# Mutating a nanobody against CbpM

The nanobody in this study covered a mixed surface on the chaperone modulatory protein CbpM from Rhodobacterales. A valine-rich loop near the target's N-terminus offered hydrophobic contacts, while nearby helices presented an aromatic ring, small aliphatic groups and several charged side chains. All structures and changes in binding described here were computed, not measured.

Target sequence: MKPATVQTAVVVSLSLDELCRFCQADRNWIIDLVEHGVLEPEGASVQSWQFHSVSIARAKKARRLNRDLGVNTAGVALVLDLLAEREEMLRRLAVLGDG

Starting nanobody: QVQLVESGGGSVQAGGSLRLSCAASGSISDDSIMGWYRQAPGKQRELVAAILTDENQQYADFVKGRFTISRDNAKNTVYLQMNSLKPEDTAVYYCKAIVFSDDESDGVNNYWGQGTQVTVSS

A model of the two together, with the target as the first chain:
Amino acid sequence: MKPATVQTAVVVSLSLDELCRFCQADRNWIIDLVEHGVLEPEGASVQSWQFHSVSIARAKKARRLNRDLGVNTAGVALVLDLLAEREEMLRRLAVLGDG
Amino acid sequence: QVQLVESGGGSVQAGGSLRLSCAASGSISDDSIMGWYRQAPGKQRELVAAILTDENQQYADFVKGRFTISRDNAKNTVYLQMNSLKPEDTAVYYCKAIVFSDDESDGVNNYWGQGTQVTVSS
Repeated sequence: MKPATVQTAVVVSLSLDELCRFCQADRNWIIDLVEHGVLEPEGASVQSWQFHSVSIARAKKARRLNRDLGVNTAGVALVLDLLAEREEMLRRLAVLGDG
Repeated sequence: QVQLVESGGGSVQAGGSLRLSCAASGSISDDSIMGWYRQAPGKQRELVAAILTDENQQYADFVKGRFTISRDNAKNTVYLQMNSLKPEDTAVYYCKAIVFSDDESDGVNNYWGQGTQVTVSS
């Protein structure tokens, strides 16, 4: 039997409109990031989406790439995937090919 | 690196007020998310309030109307004004900062203060 749990930990999250204001970004642009898999909000629909800290950080990084380099949302998805792969390779090299 | 220094905790009678302060030092920016959590003995740490921007504050349901979070970006300090305190508010209050950076793939760093005790006697 699972013990009763009092709701005690609430993670800071943003709705779509709140994220748009936080990043100074268009609503459709954020939706496009979700469609490309850059952001993975919780919730079944656009109106119920909740973005947690990792998604907030990725949206900010995506906005910077778009603003500074002119990278569109598909390009952001590719760049972020490549950066994650590079970080994984560097981590493996630090443990001397343990993987 | 970010260090968080809390102050303003203490003992107060029910119905009283306290103002908590959390000064951040180091590599913090005005787009960081700051907030307050609390933990009573034998309970899980829970969100009390967070401030994301000057216009976007979030409060736990149990706080509604009694506490106010605010931020002074010039001082890198966040405040929690606690009014109408109840014995149920007795807990250790922790400051938290979520700092966004572009130097790592995840871009998120979480920092906690050491906590300050708030005790509300009936």

Numbering runs sequentially along each chain, without an antibody scheme, and residues belong to the nanobody unless identified as the target's.

In the starting model, F100 of CDR3 lay against target F22, I56, A57 and K60. I33 of CDR1 and L52 of CDR2 also met target F22, while D31 and D102 formed salt bridges with target K60 and R64, respectively. Each step mutated the best design so far, called the reference, and was compared with it.

## Step 1: L52G + E104D

L52G + E104D left predicted binding essentially unchanged. Glycine gave up the leucine's contacts with target L14 and F22, and position 104 in CDR3 traded a backbone hydrogen bond to target K61 for a salt bridge with target R86. Gains and losses may have cancelled, though neither mutation was tested alone. The starting design remained the reference.

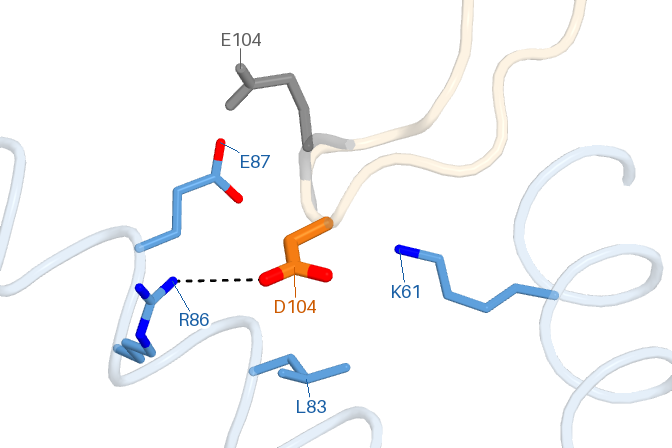
E104D is shown with the old side chain in gray, the new one in orange, and target K61, L83, R86 and E87 in blue. Only one of the repeated predictions is pictured each time, with dashes for its possible hydrogen bonds; only those that persist from model to model count as bonds in the text.

## Step 2: N56R

N56R ranked worse and was dropped. The asparagine, in CDR2, had only grazed target E18. Although arginine can pair with glutamate, the variant could not be placed reliably on the target, so its contacts offered no explanation.

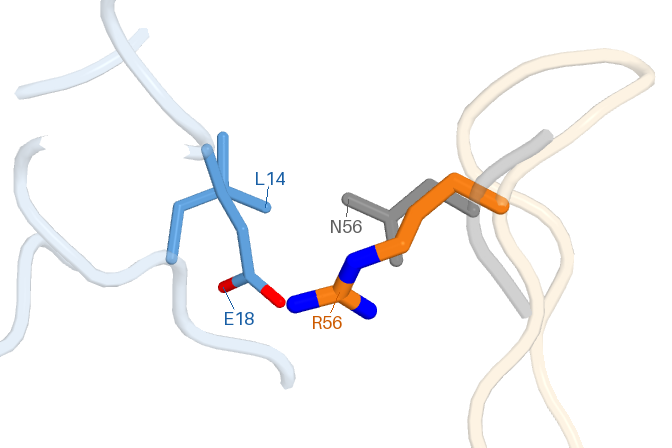
N56R is overlaid on the earlier design's pose, beside target L14 and E18.

## Step 3: E104T

E104T came out ahead in the prediction and became the reference. Threonine preserved the backbone hydrogen bond to target K61, while S105 gained contact with target A84 and V108 lost contact with target S53. Removing a negative charge near target E87 may have eased repulsion.

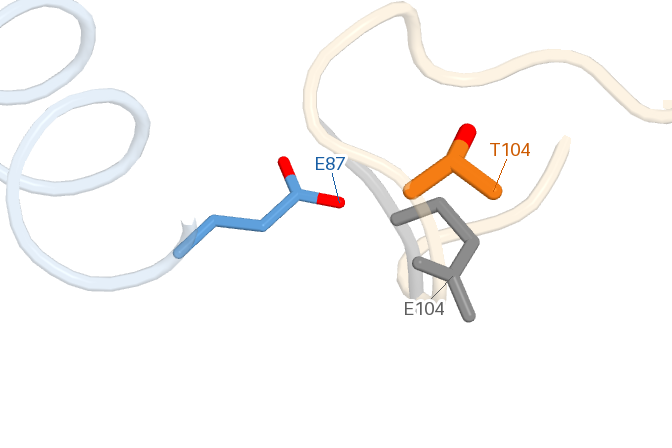
E104T is shown beside target E87.

## Step 4: G107K

With G107K, predicted binding was sharply reduced, and the reference stood. This CDR3 glycine had sat just within reach of target A57, and the lysine variant yielded no dependable pose. Glycine takes little room and permits unusual backbone angles, either of which the loop may have needed.

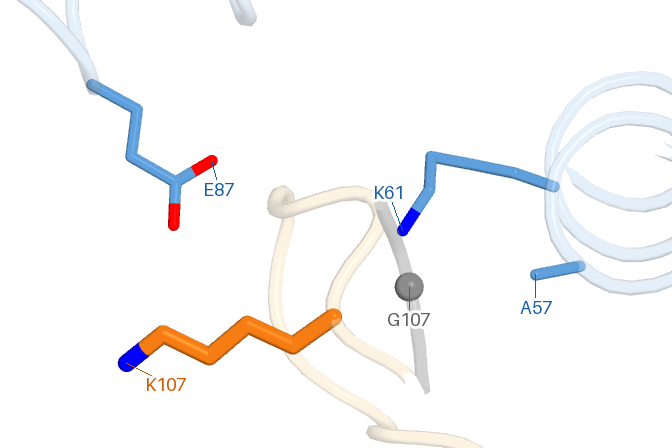
G107K appears with target A57, K61 and E87.

## Step 5: F100V + D102E

F100V + D102E was far inferior by the score and was discarded. In the reference, F100 had rested among target F22, I56, A57 and K60, and D102 had paired with target R64. The variant's placement was uncertain. Valine may have been too small to replace the ring, or glutamate too long for the salt bridge, but the two effects could not be separated.

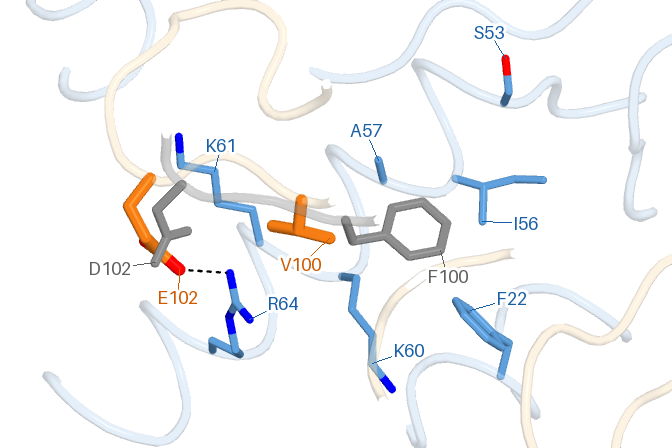
F100V + D102E is shown among target F22, S53, I56, A57, K60, K61 and R64.

## Step 6: I98E + S101V

Predicted binding improved with I98E + S101V, and both CDR3 mutations were carried forward. I98 had leaned against target S53, whereas glutamate only brushed target V12 and S53. Position 101 stayed peripheral, with serine skimming target K61 and valine skimming target K61 and R64. These faint contacts did not explain the gain or show which mutation supplied it.

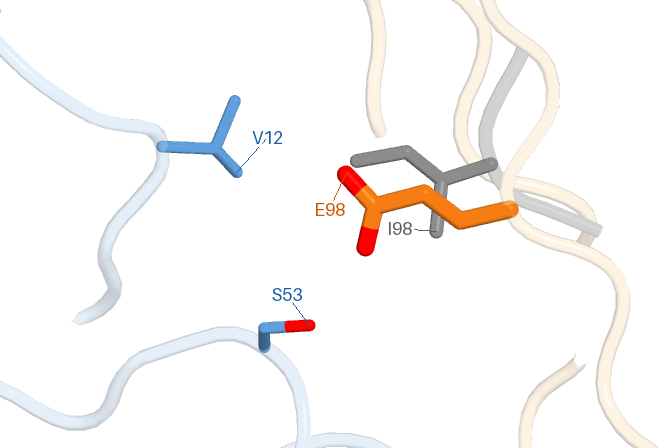
I98E is shown near target V12 and S53.

## Step 7: V101G

V101G ranked far worse, so valine stayed. Glycine lost the light contacts with target K61 and R64, and the whole pose shifted. D102 lost its backbone hydrogen bond to target K61, while S105 lost one to target E87 along with its contact with target A84. Valine may have mattered by restraining the loop, which glycine would leave more flexible.

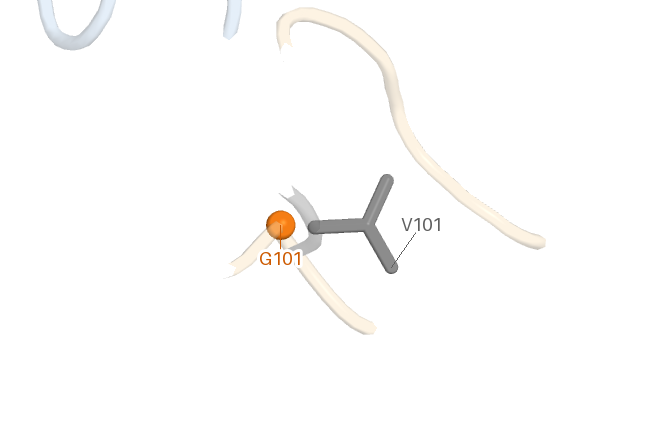
V101G is shown with the old binder laid onto the new pose and no target residue near enough to draw.

## Step 8: D102E + T104Y

D102E + T104Y came out far behind in the prediction and was not kept. Tyrosine reached target R64 and L65 and hydrogen-bonded to target D68, where threonine had made only glancing contacts. However, E102 lacked the aspartate's salt bridge with target R64 and backbone hydrogen bond to target K61, and S105 lost contacts with target A84 and E87. The new interactions apparently did not repay those losses.

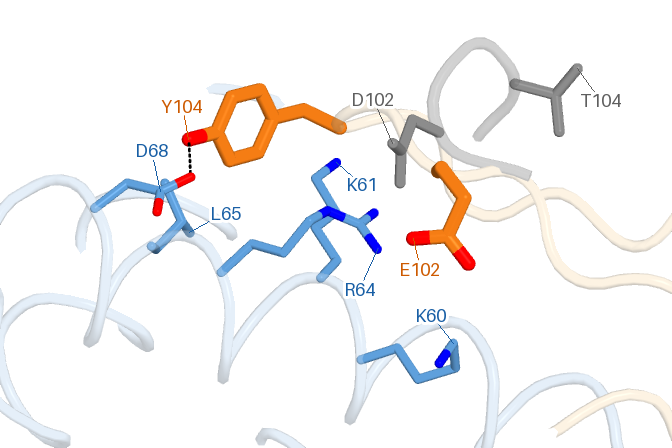
D102E + T104Y appears with target K60, K61, R64, L65 and D68, with the old binder laid onto the new pose.

## Step 9: L52I + V108I

L52I + V108I was superior by the score and became the reference. I52 kept the leucine's contacts with target V12 and L14 and added target F22, while I108 extended from target A57 to target S53 as well. I33 exchanged target F22 for target I56, and S105 swapped a hydrogen bond to target E87 for one to the backbone of target L80. A closer hydrophobic fit was a plausible cause, though neither mutation could be credited alone.

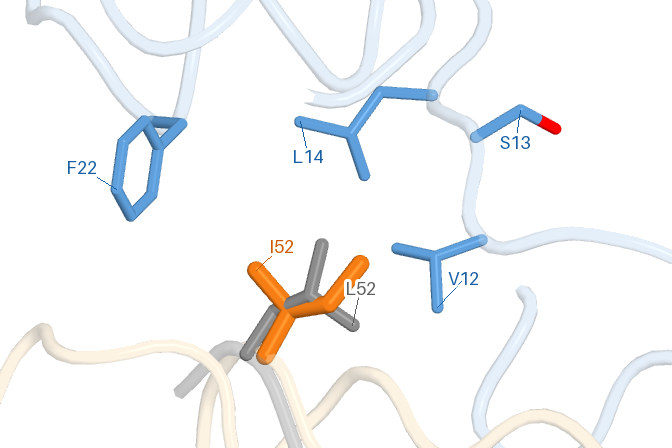
L52I is shown against target V12, S13, L14 and F22.

## Step 10: Q57I + S105P

Q57I + S105P ranked about level with the reference, which was retained. Position 57 in CDR2, previously without a lasting contact, formed backbone hydrogen bonds with the backbone of target T5 and Q7. Proline nestled against target L83, A84 and E87 but lost the serine's hydrogen bonds, consistent with its lack of a hydroxyl and an amide hydrogen. Bonds gained in one loop may have offset those lost in the other.

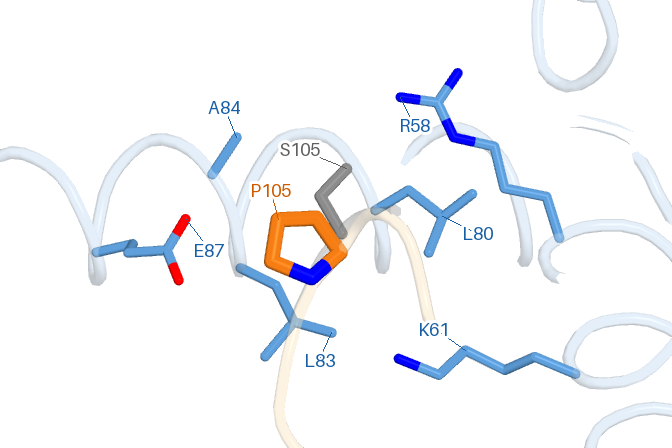
S105P appears among target R58, K61, L80, L83, A84 and E87.

## Step 11: D103E + S105N

D103E + S105N reduced predicted binding and was set aside. Position 103 in CDR3 was marginal with either acid. N105 kept contact with target A84 and the backbone hydrogen bond to target E87, but lost the serine's links to target R58, L80 and L83. Neighbouring D106 also parted from target V54 and R58, suggesting that the larger asparagine may have displaced this stretch of loop.

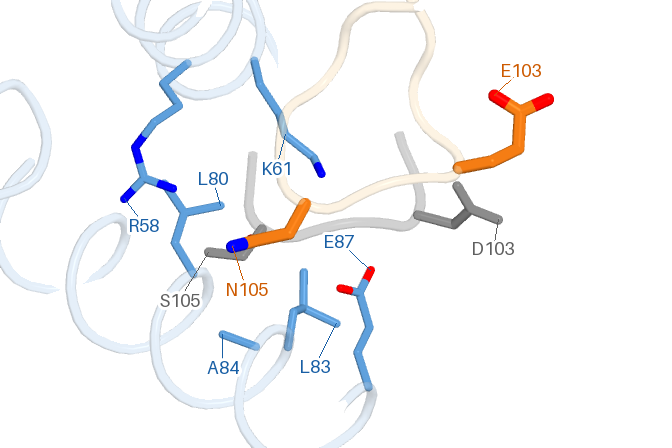
D103E + S105N is shown with target R58, K61, L80, L83, A84 and E87.

## Step 12: F100Y

F100Y ranked far worse, and phenylalanine was retained. Tyrosine still met target F22, I56, A57 and K60, but the pose moved. I33 lost target I56, T53 lost target F22, and E98 lost a hydrogen bond to target S53. The added hydroxyl may have been hard to accommodate in this largely hydrophobic site without moving the surrounding loops.

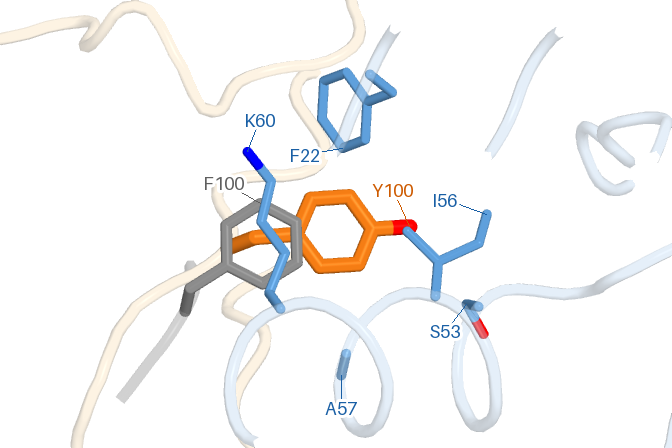
F100Y appears among target F22, S53, I56, A57 and K60.

## Step 13: I52L + G107L

Predicted binding fell steeply with I52L + G107L, leaving the reference in place. L52 touched the same target residues as isoleucine, whereas L107 lost the glycine's slight contacts with target A57 and K61. Hydrogen bonds from D102 to target K61 and from S105 to target R58 and L80 disappeared. Since leucine had served at position 52 earlier, losing the glycine was the likelier cause, in keeping with G107K.

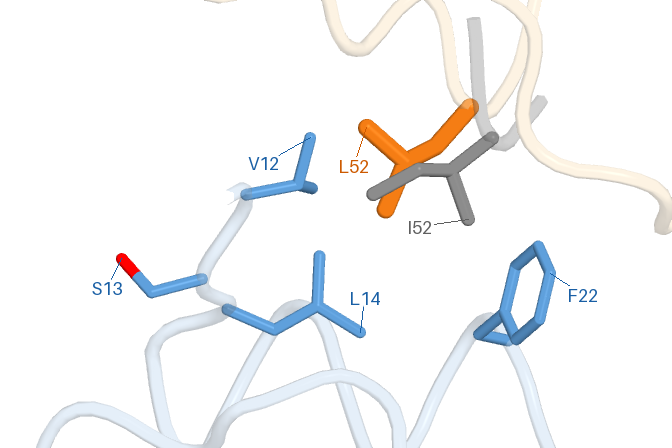
I52L is shown against target V12, S13, L14 and F22.

## Step 14: E55R + Y59K

E55R + Y59K finished far behind in the prediction and was dropped. In CDR2, E55 had held no lasting contact and arginine merely approached target E18, while lysine lost the tyrosine's light touch on target A9. The pose shifted, separating L47 from target V10 and I52 from target L14. The added positive charge or the missing ring may have contributed, but the contacts left the cause unclear.

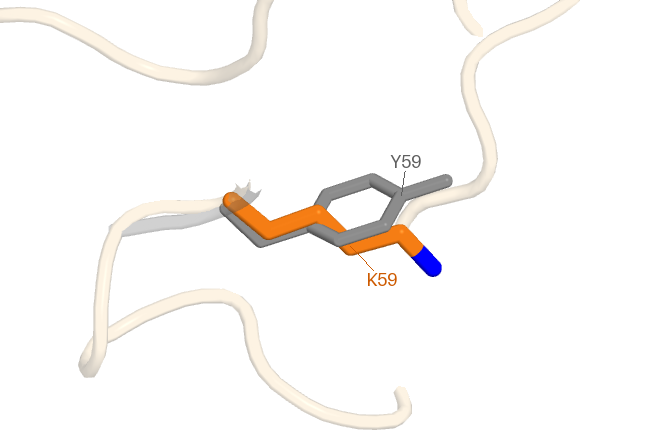
Y59K is shown with the old binder laid onto the new pose and no target residue within drawing range.

## Step 15: D106T + I108V

By the score, D106T + I108V was inferior, and neither mutation was kept. The CDR3 aspartate had lain against target V54 and formed a salt bridge with target R58, whereas neutral threonine only grazed target A57. The shorter V108 held target A57 but no longer reached target S53. Losing either the charge pair or the packing could have accounted for the decline.

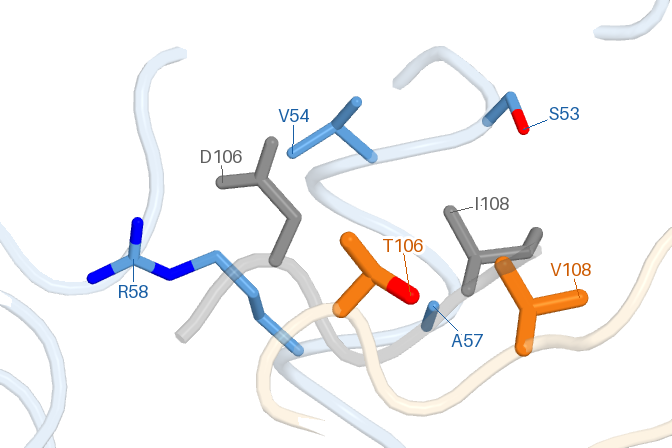
D106T + I108V appears beside target S53, V54, A57 and R58.

## Step 16: I52M + T104P

I52M + T104P ranked far worse and was discarded. Methionine retained target L14 and F22 but lost target V12. P104 made a backbone hydrogen bond to target K61, which threonine had only brushed in the reference, yet D102 lost its own bond to that residue as the pose shifted. Proline's constrained backbone or methionine's unbranched shape may have disturbed the fit.

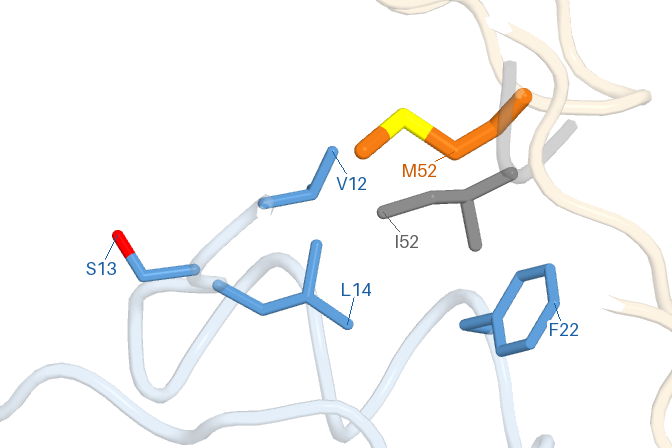
I52M is shown with target V12, S13, L14 and F22.

## Step 17: I33K + S105N

I33K + S105N greatly reduced predicted binding, so the reference stood. I33 had contacted target V12 and I56, and S105 had hydrogen-bonded to target R58, L80 and E87. No trustworthy pose emerged for the variant. A charge between hydrophobic side chains would probably be costly, although S105N had also been part of an earlier unfavorable pair.

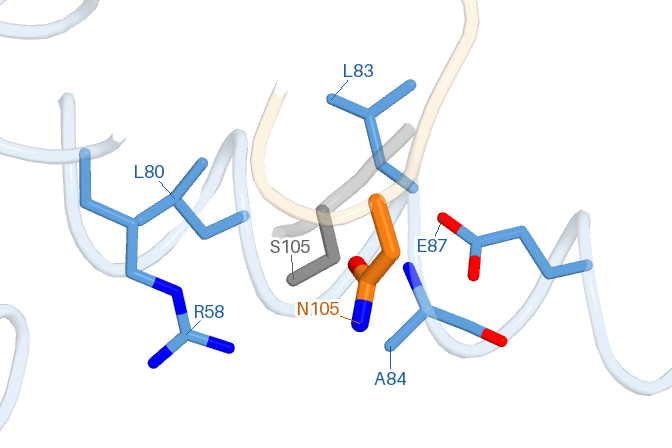
S105N is overlaid on the earlier design's pose, among target R58, L80, L83, A84 and E87.

## The final design

The best design was the reference from step 9, carrying L52I + I98E + S101V + E104T + V108I. It ranked far better than the start, and its interface was predicted with confidence.

Final sequence: QVQLVESGGGSVQAGGSLRLSCAASGSISDDSIMGWYRQAPGKQRELVAAIITDENQQYADFVKGRFTISRDNAKNTVYLQMNSLKPEDTAVYYCKAEVFVDDTSDGINNYWGQGTQVTVSS

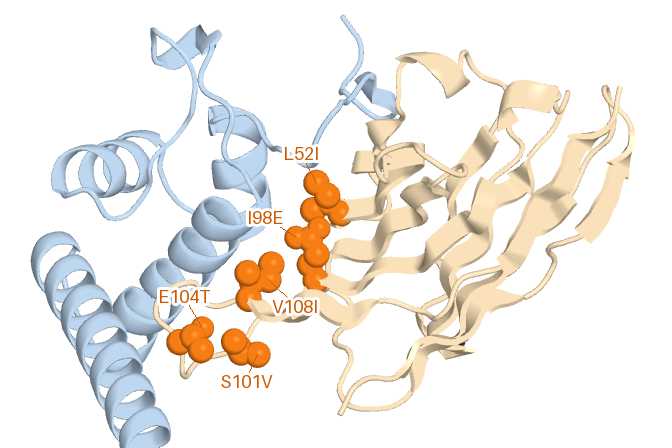
The whole final complex is shown with the target in pale blue, the binder in pale orange and the side chains that differ from the start as orange spheres.

## What CbpM wanted from a binder

The predictions favored closely fitted hydrophobic side chains over target V12, L14, F22, I56 and A57: phenylalanine at position 100 and isoleucine at positions 33, 52 and 108. The evidence was clearest for F100, since the isoleucines were changed only in pairs. Framework L47 covered target A9, V10 and V11.

Around this patch, the favored design placed aspartates opposite basic residues, pairing D31 with target K60, D102 with target R64 and D106 with target R58. A small serine at position 105 hydrogen-bonded to target R58, L80 and E87, and E98 bonded to target S53. Threonine was preferred to glutamate at position 104, while V101 and G107 appeared to support the loop's shape despite making little contact.

The predictions argued against a hydroxyl on the ring at position 100, glycine at 101, bulky residues at 107 and, less certainly, a longer acid at 102. Every variant that introduced lysine or arginine also ranked worse. Overall, they favored modest changes that preserved the pose and the CDR3 hydrogen-bond network over new contacts made at their expense.